Changing a minibinder against Trm112

The target is the multifunctional methyltransferase subunit Trm112: MKLVTANFLTCAVKGCKTSSASFPLHFQDAELELEELDFQPEFIRNIIPRVDWDGLRVTANELGFSNLPEKKPEGEALNDEQTLKDLHRLLLETHVIEGKLVCGNCGHEYLIKEGIANFLLPSHLGLGLPDRIYIVAC

The starting design is a 66-residue minibinder: PRPVSAEEAEQAFDDFMLILKRAAEHDGESAEILQRAIQLFEEAVYDRDGFEPFQRFFEEVRRKLQ

Structure prediction before any mutation:
Amino acid sequence: MKLVTANFLTCAVKGCKTSSASFPLHFQDAELELEELDFQPEFIRNIIPRVDWDGLRVTANELGFSNLPEKKPEGEALNDEQTLKDLHRLLLETHVIEGKLVCGNCGHEYLIKEGIANFLLPSHLGLGLPDRIYIVAC
Amino acid sequence: PRPVSAEEAEQAFDDFMLILKRAAEHDGESAEILQRAIQLFEEAVYDRDGFEPFQRFFEEVRRKLQ
Repeated sequence: MKLVTANFLTCAVKGCKTSSASFPLHFQDAELELEELDFQPEFIRNIIPRVDWDGLRVTANELGFSNLPEKKPEGEALNDEQTLKDLHRLLLETHVIEGKLVCGNCGHEYLIKEGIANFLLPSHLGLGLPDRIYIVAC
Repeated sequence: PRPVSAEEAEQAFDDFMLILKRAAEHDGESAEILQRAIQLFEEAVYDRDGFEPFQRFFEEVRRKLQ
């Protein structure tokens, strides 16, 4: 599970759709693995406007990356190579391989195993679908 | 692996967000669709070997969720 992916996910439990506490999902017991990738600065420039920055600051801090600026980088900041490298490492090269994502509204735990988060819910928690989950896009 | 262009990466992102929105609106096999979309999207933004399978998957999902 990459941080960029987690930034677009909300809790799928019934009743969390209307709660602001359902995003971001919170990392707990996270085990990280760094994957070195070819540097793609144009991808970072394109993705940053779409990131929920406050949510990213929360999830990054939970993983030990506590020095993100309060304001989203924009304009000339996105021309600074070190800024882009730091974001590339955080968003794309940092993998949560074990742990869980926890909803701040209902407390449901989405287990992460071998880098894969499980969003399958017991049917009694899902909206009208046995053995399935709904994920509400924010 | 060959890198994807910034435009191709932006397209994969837009397609991923559409899958998330459509899966939230449908009762069908949305959980499995979403699980697969997450995995394929994370591969699609790095290189063409990940981008092309994600494009094929998106077209299948688009037809299914019309």

The site spans helices and loops of the target. There the target offers hydrophobic side chains such as Phe8, Leu9, Leu37, Phe43 and Phe119, alongside polar and charged ones such as Lys2, Thr5, Gln40 and Arg50. All structures and binding outcomes here are computed, not measured. Each trial alters the running best, initially the starting design, and only changes that improve on it carry forward. Residues belong to the binder unless identified as the target's.

Trial 1 makes D14E and A24L in helix 1 and E29L in a loop. The starting design has no reliable placement on the target, so the old residues have no contacts to describe. The predicted binding outcome, compared with the running best, is a loss. The variant cannot be placed reliably either, which leaves the cause open.

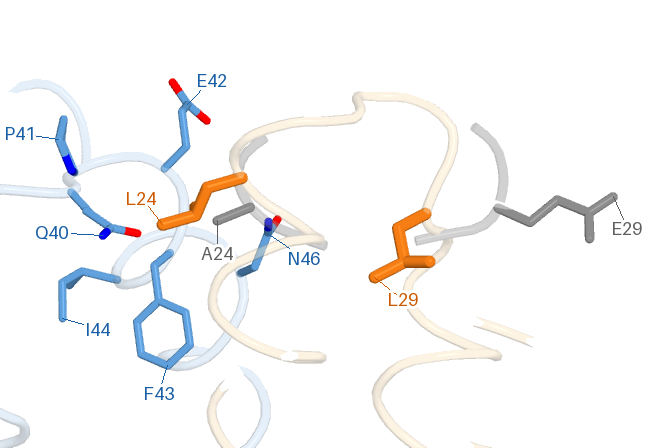
A24L and E29L near target Gln40, Phe43 and Asn46, with the old binder laid onto the new pose, old side chains gray, new ones orange and target residues blue. Here and below, any dashes link polar atoms that lie close in one sampled model; the discussion ignores those that don't recur across predictions.

Trial 2 makes R22L in helix 1, D27P in a loop and V45L in helix 2, again with no established contacts. Introduced into the running best, they produce no net change in predicted binding. Where the binder sits remains uncertain.

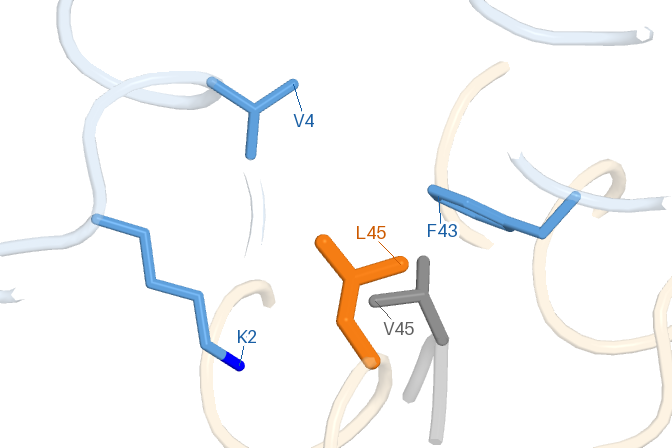
V45L with target Lys2, Val4 and Phe43.

Trial 3 combines D27P with E42D and E43S, replacing neighbouring glutamates in helix 2. Against the target, this variant is predicted to perform better than the running best, and all three changes carry forward. The binder now has a defined pose. Asp42 nestles against target Met1, Lys2 and Thr5, making hydrogen bonds with target Thr5 and Lys2, including the lysine's backbone. Pro27 only grazes target Leu127, and Ser43 has no consistent partner. An aspartate anchored at the target's N-terminus is a plausible explanation, though the trial does not isolate it.

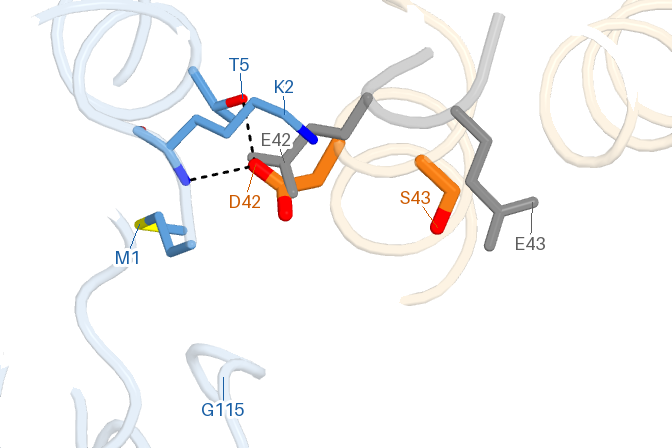
E42D and E43S with target Met1, Lys2 and Thr5.

Trial 4 makes E10H and D42S. Glu10, in helix 1, forms a salt bridge with target Arg50, while Asp42 holds the hydrogen bonds just described. Relative to the running best, the computed outcome is a large loss, and the defined pose disappears. Both changes remove a carboxylate that has a partner, so either could be responsible.

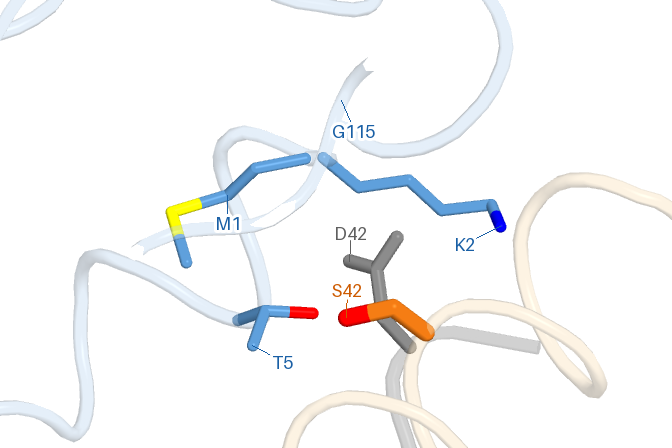
D42S laid onto the earlier design's pose, with target Met1, Lys2 and Thr5.

Trial 5 makes Y46R in helix 2. Tyr46 lies against target Leu37, Gln40 and Leu92 and hydrogen-bonds to the backbone of target Asp38. In the running best, this change produces a loss in predicted binding, with no dependable pose. A flexible, charged arginine probably cannot replace a ring that covers hydrophobic surface while presenting a hydroxyl to the backbone.

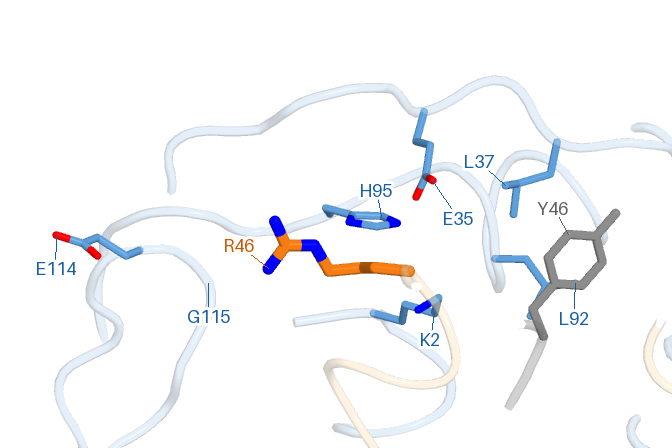
Y46R laid onto the earlier design's pose, with target Glu35, Leu37 and Leu92.

Trial 6 makes L18A and A24R in helix 1. Leu18 has no regular target contact, and Ala24 just brushes target Leu127. The variant is predicted to outperform the running best, and both changes are kept. Ala18 stays out of contact, Arg24 forms a salt bridge with target Asp131, and Phe13 now reaches target Val4. The new charge pair may help, but its effect cannot be separated from that of L18A.

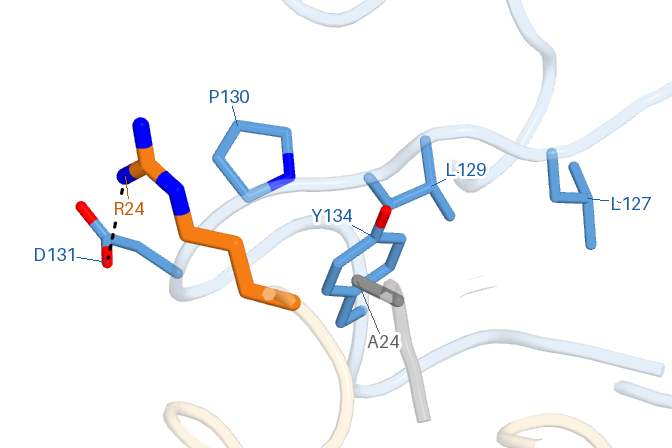
A24R with target Leu127 and Asp131.

Trial 7 makes A31S in helix 2, where alanine lightly touches target Leu120. The modelled outcome against the running best is a gain, so Ser31 stays. It makes only glancing contact with target Leu120 and Leu127, too little to explain the improvement.

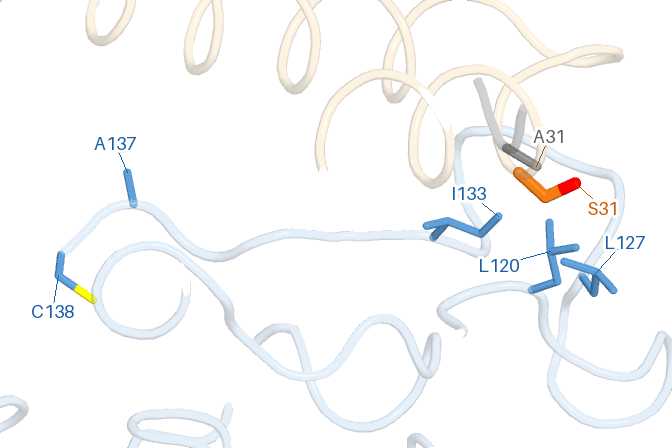
A31S with target Leu120 and Leu127.

Trial 8 makes F16G and E25D in helix 1. Phe16 rests against target Phe8, whereas Glu25 has no stable partner. Together the changes produce a large loss in predicted binding, and the binder's placement becomes uncertain. F16G is the likelier cause, since glycine removes aromatic packing and tends to destabilize helices, but it is not tested alone.

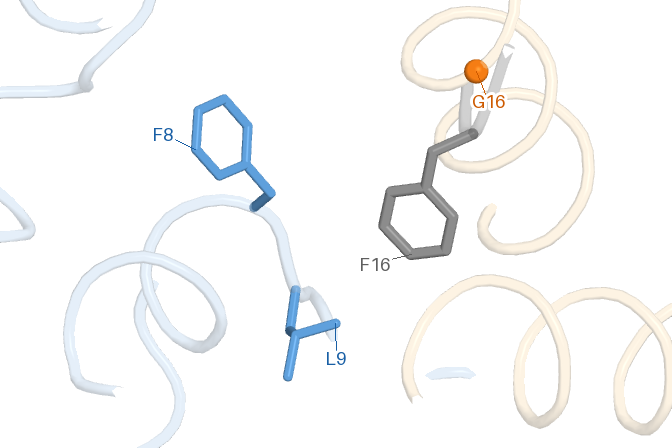
F16G with target Phe8 and Leu9.

Trial 9 makes S30E, Q35N and Y46R. Ser30, in a loop, has no lasting contact. Gln35, in helix 2, hydrogen-bonds to the backbones of target Ala117 and Phe119 and lies against target Asn118 and Leu120. Tyr46 engages target Leu37, Asp38 and Gln40. The variant is predicted to perform far worse than the running best. Glu30 finds no partner, Asn35 keeps only the bond to target Phe119, and Arg46, despite a backbone hydrogen bond to target Gln40, brings positive charge close to target Lys2. The pose shifts, and repulsion and lost packing may both contribute.

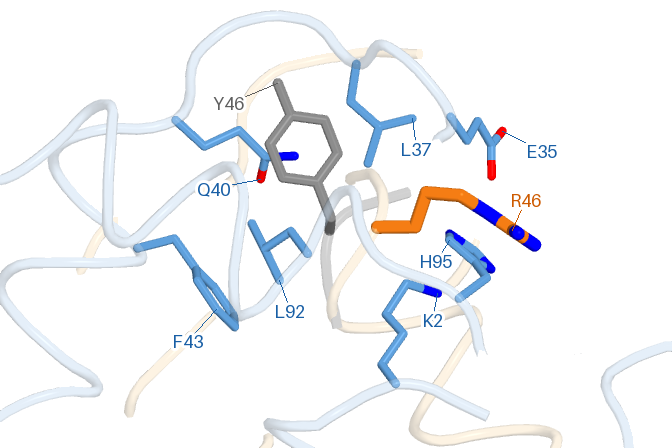
Y46R with target Lys2, Leu37 and Gln40.

Trial 10 makes F13L in helix 1, where phenylalanine contacts target Phe8, Ile47 and Arg50. Compared with the running best, the predicted outcome is a gain, and Leu13 carries forward. It retains contact with target Phe8 and Arg50. Meanwhile Ala6 trades target Asn46 for target Glu42 and Phe43, and Val45 trades target Val4 for target Lys2. The smaller hydrophobic side chain may let both helices seat more comfortably.

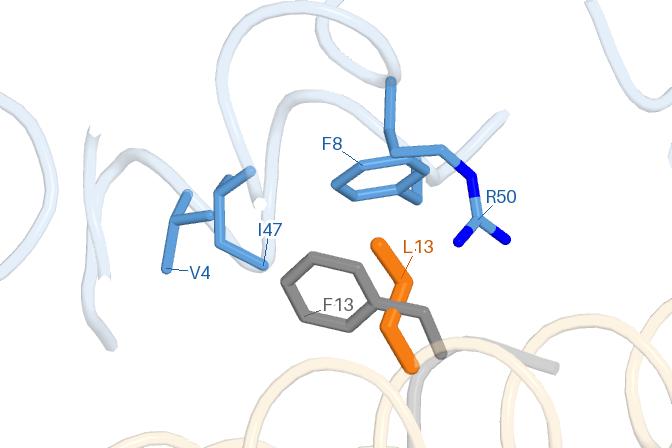
F13L with target Phe8, Ile47 and Arg50.

Trial 11 makes A9R and Q35N. Ala9, in helix 1, sits against target Phe43, and Gln35 engages the target loop from Ala117 to Leu120. Introduced into the running best, the pair produces a large loss in modelled binding. Arg9 touches target Phe43 and hydrogen-bonds to target Gln40, while Asn35 keeps the bond to target Phe119 but not Ala117. The pose moves, and Pro1, Pro3 and Val4 lose their packing, which suggests crowding near the binder's N-terminus.

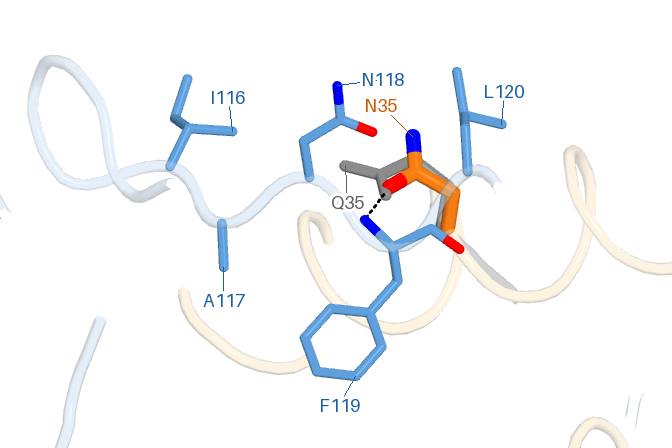
Q35N with target Ala117, Phe119 and Leu120.

Trial 12 makes A9R alone, at the same contact with target Phe43. This variant is predicted to perform far worse than the running best, so A9R is sufficient for a large loss. Arg9 again bonds to target Gln40, the pose shifts, and the same N-terminal packing goes, despite new contacts elsewhere. The space apparently suits a small side chain.

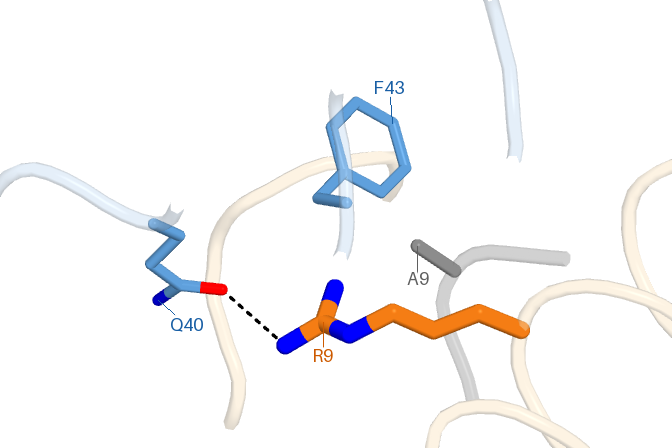
A9R with target Gln40 and Phe43.

Trial 13 makes K64R in helix 3, where lysine has no sustained target contact. The computed outcome against the running best is a large loss. Arg64 has no partner either, yet the pose shifts, separating Ala6 from target Glu42 and Phe43 and Leu34 from target Phe119. The contacts do not explain why so conservative a change has this effect.

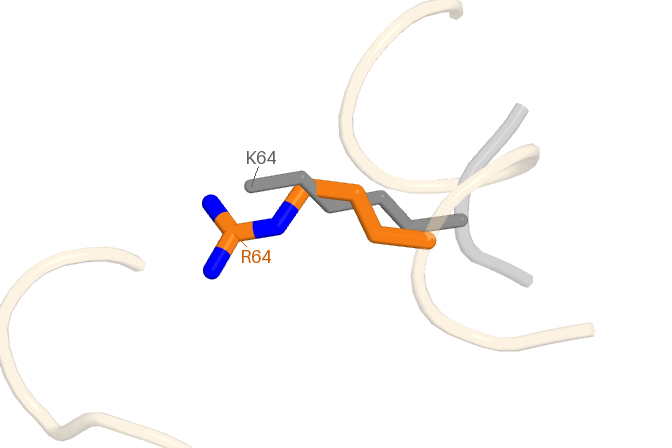
K64R, with no target residue close enough to be drawn.

Trial 14 makes A6L in helix 1, where alanine meets target Glu42 and Phe43. It produces no net change in predicted binding and is not kept. Leu6 retains only target Glu42, and Phe16 loses target Leu9, but Pro3 gains target Phe43 and Leu13 gains target Ile47. These exchanges may roughly cancel.

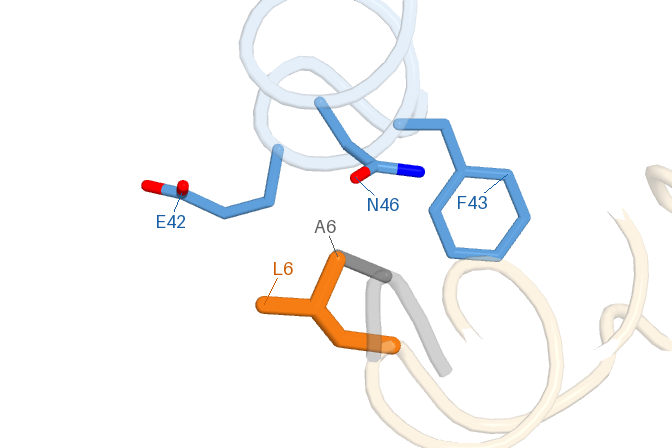
A6L with target Glu42, Phe43 and Asn46.

Trial 15 makes L34M and Q35N in helix 2. Leu34 leans on target Phe119, beside the backbone bonds made by Gln35. The variant is predicted to perform worse than the running best. Met34 merely skims target Ala12, and Asn35 again bonds to target Phe119 but not Ala117. A looser hold on this loop is a likely reason, though neither change is isolated.

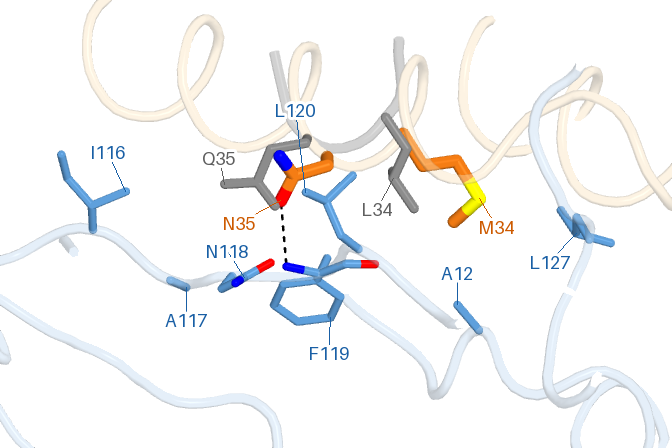
L34M and Q35N with target Ala12, Ala117 and Phe119.

Trial 16 makes Q35S, shortening the side chain that bonds to target Ala117 and Phe119. Against the running best, the predicted outcome is a wash, so Gln35 stays. Ser35 keeps the backbone bond to target Phe119 and packs against target Phe119 and Leu120. The bond to target Ala117 therefore seems dispensable, a caution against blaming Q35N for the earlier combined losses.

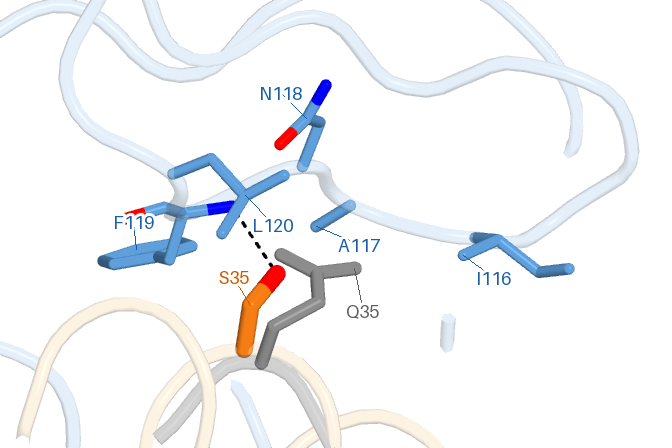
Q35S with target Ala117, Phe119 and Leu120.

Trial 17 makes Y46R in the present running best, where Tyr46 covers target Leu37, Gln40 and Phe43 and bonds to the backbone of target Asp38. The change produces a large loss in predicted binding. Arg46 still touches target Leu37 and forms a salt bridge with target Glu35, but the pose shifts and Pro1, Pro3 and Val4 lose their packing. A new charge pair appears to be poor compensation for the ring and its hydrogen bond.

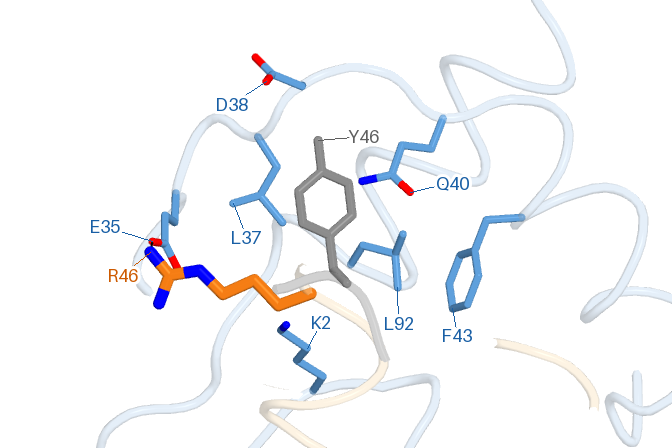
Y46R with target Glu35, Leu37, Asp38 and Phe43.

Trial 18 makes Q35E, exchanging the amide at the backbone of target Ala117 and Phe119 for a similarly shaped carboxylate. The variant is predicted to perform far worse than the running best. Glu35 touches target Leu120 but makes neither hydrogen bond. Glutamine, asparagine and serine can all donate a hydrogen bond to a backbone carbonyl, while charged glutamate cannot, which probably accounts for the loss.

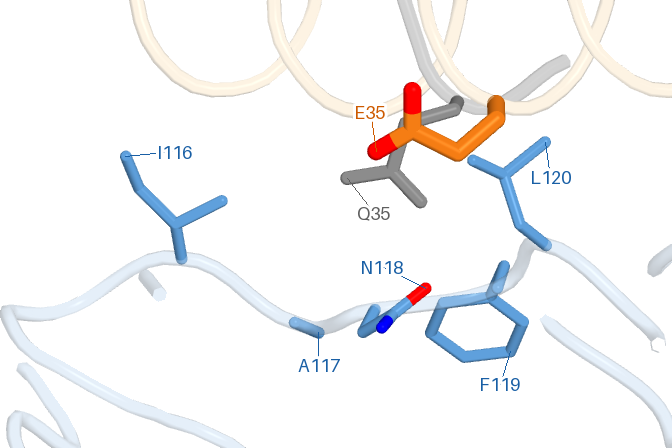
Q35E with target Ala117, Phe119 and Leu120.

Trial 19 makes R24L and D42E. Arg24 by now only grazes target Lys17, without its earlier salt bridge, while Asp42 still engages target Met1, Lys2 and Thr5. Relative to the running best, the modelled outcome is a large loss. Leu24 meets target Leu129 and Glu42 preserves the aspartate's contacts, but the pose shifts and Pro1, Pro3 and Val4 again lose their packing. The longer glutamate may keep its partners by displacing the binder, although R24L could also be responsible.

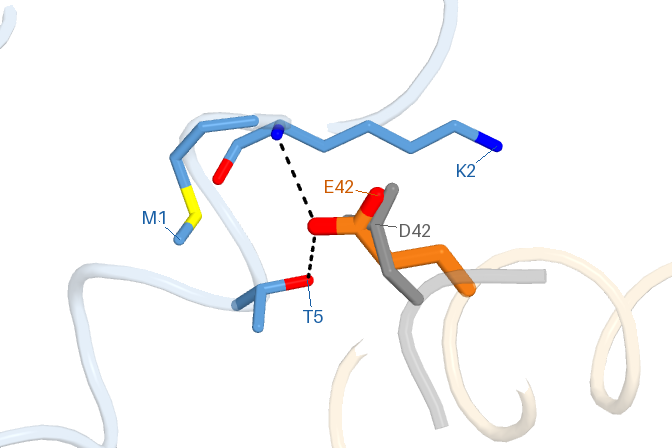
D42E with target Met1, Lys2 and Thr5.

The overall best is the design from trial 10, carrying F13L, L18A, A24R, D27P, A31S, E42D and E43S. It is predicted to bind far better than the starting design, with a confidently modelled interface.

Its sequence is: PRPVSAEEAEQALDDFMAILKRAREHPGESSEILQRAIQLFDSAVYDRDGFEPFQRFFEEVRRKLQ

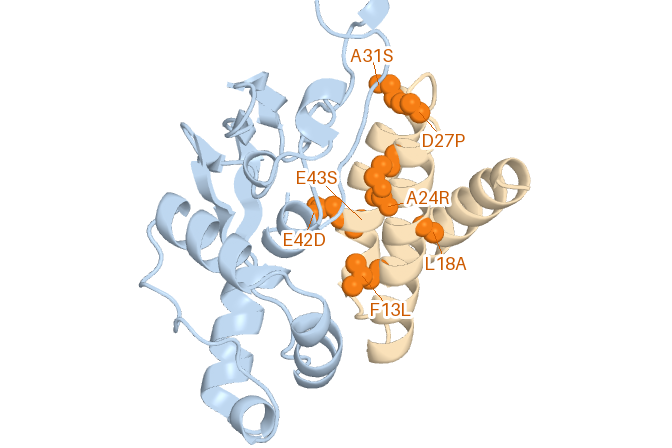
The whole final complex, with the target pale blue, the binder pale orange and side chains that differ from the start as orange spheres.

For this target, the predictions favor a hydrophobic face held in place by well-positioned polar groups. In helix 1, Leu13, Phe16, Met17 and Leu20 gather around target Phe8, with leucine preferred over phenylalanine at position 13. Glu10 and Asp14 pair with target Arg50. A small Ala9 fits against target Phe43, while Pro1, Pro3 and Val4 lie along target Leu37, Gln40 and Phe43.

In helix 2, the predictions favor hydrophobic Leu34 and Ile38 against target Phe119, a neutral hydrogen-bond donor such as glutamine or serine at position 35, and tyrosine at position 46. They also point to aspartate at position 42, beside the target's N-terminus, though that evidence comes only from combined changes. They argue against arginine at 9 or 46, glutamate at 35, probably glycine at 16 and, for unclear reasons, arginine at 64. Above all, they favor preserving the whole pose: a new hydrogen bond or salt bridge does not pay off here when the binder's N-terminal packing is lost with it.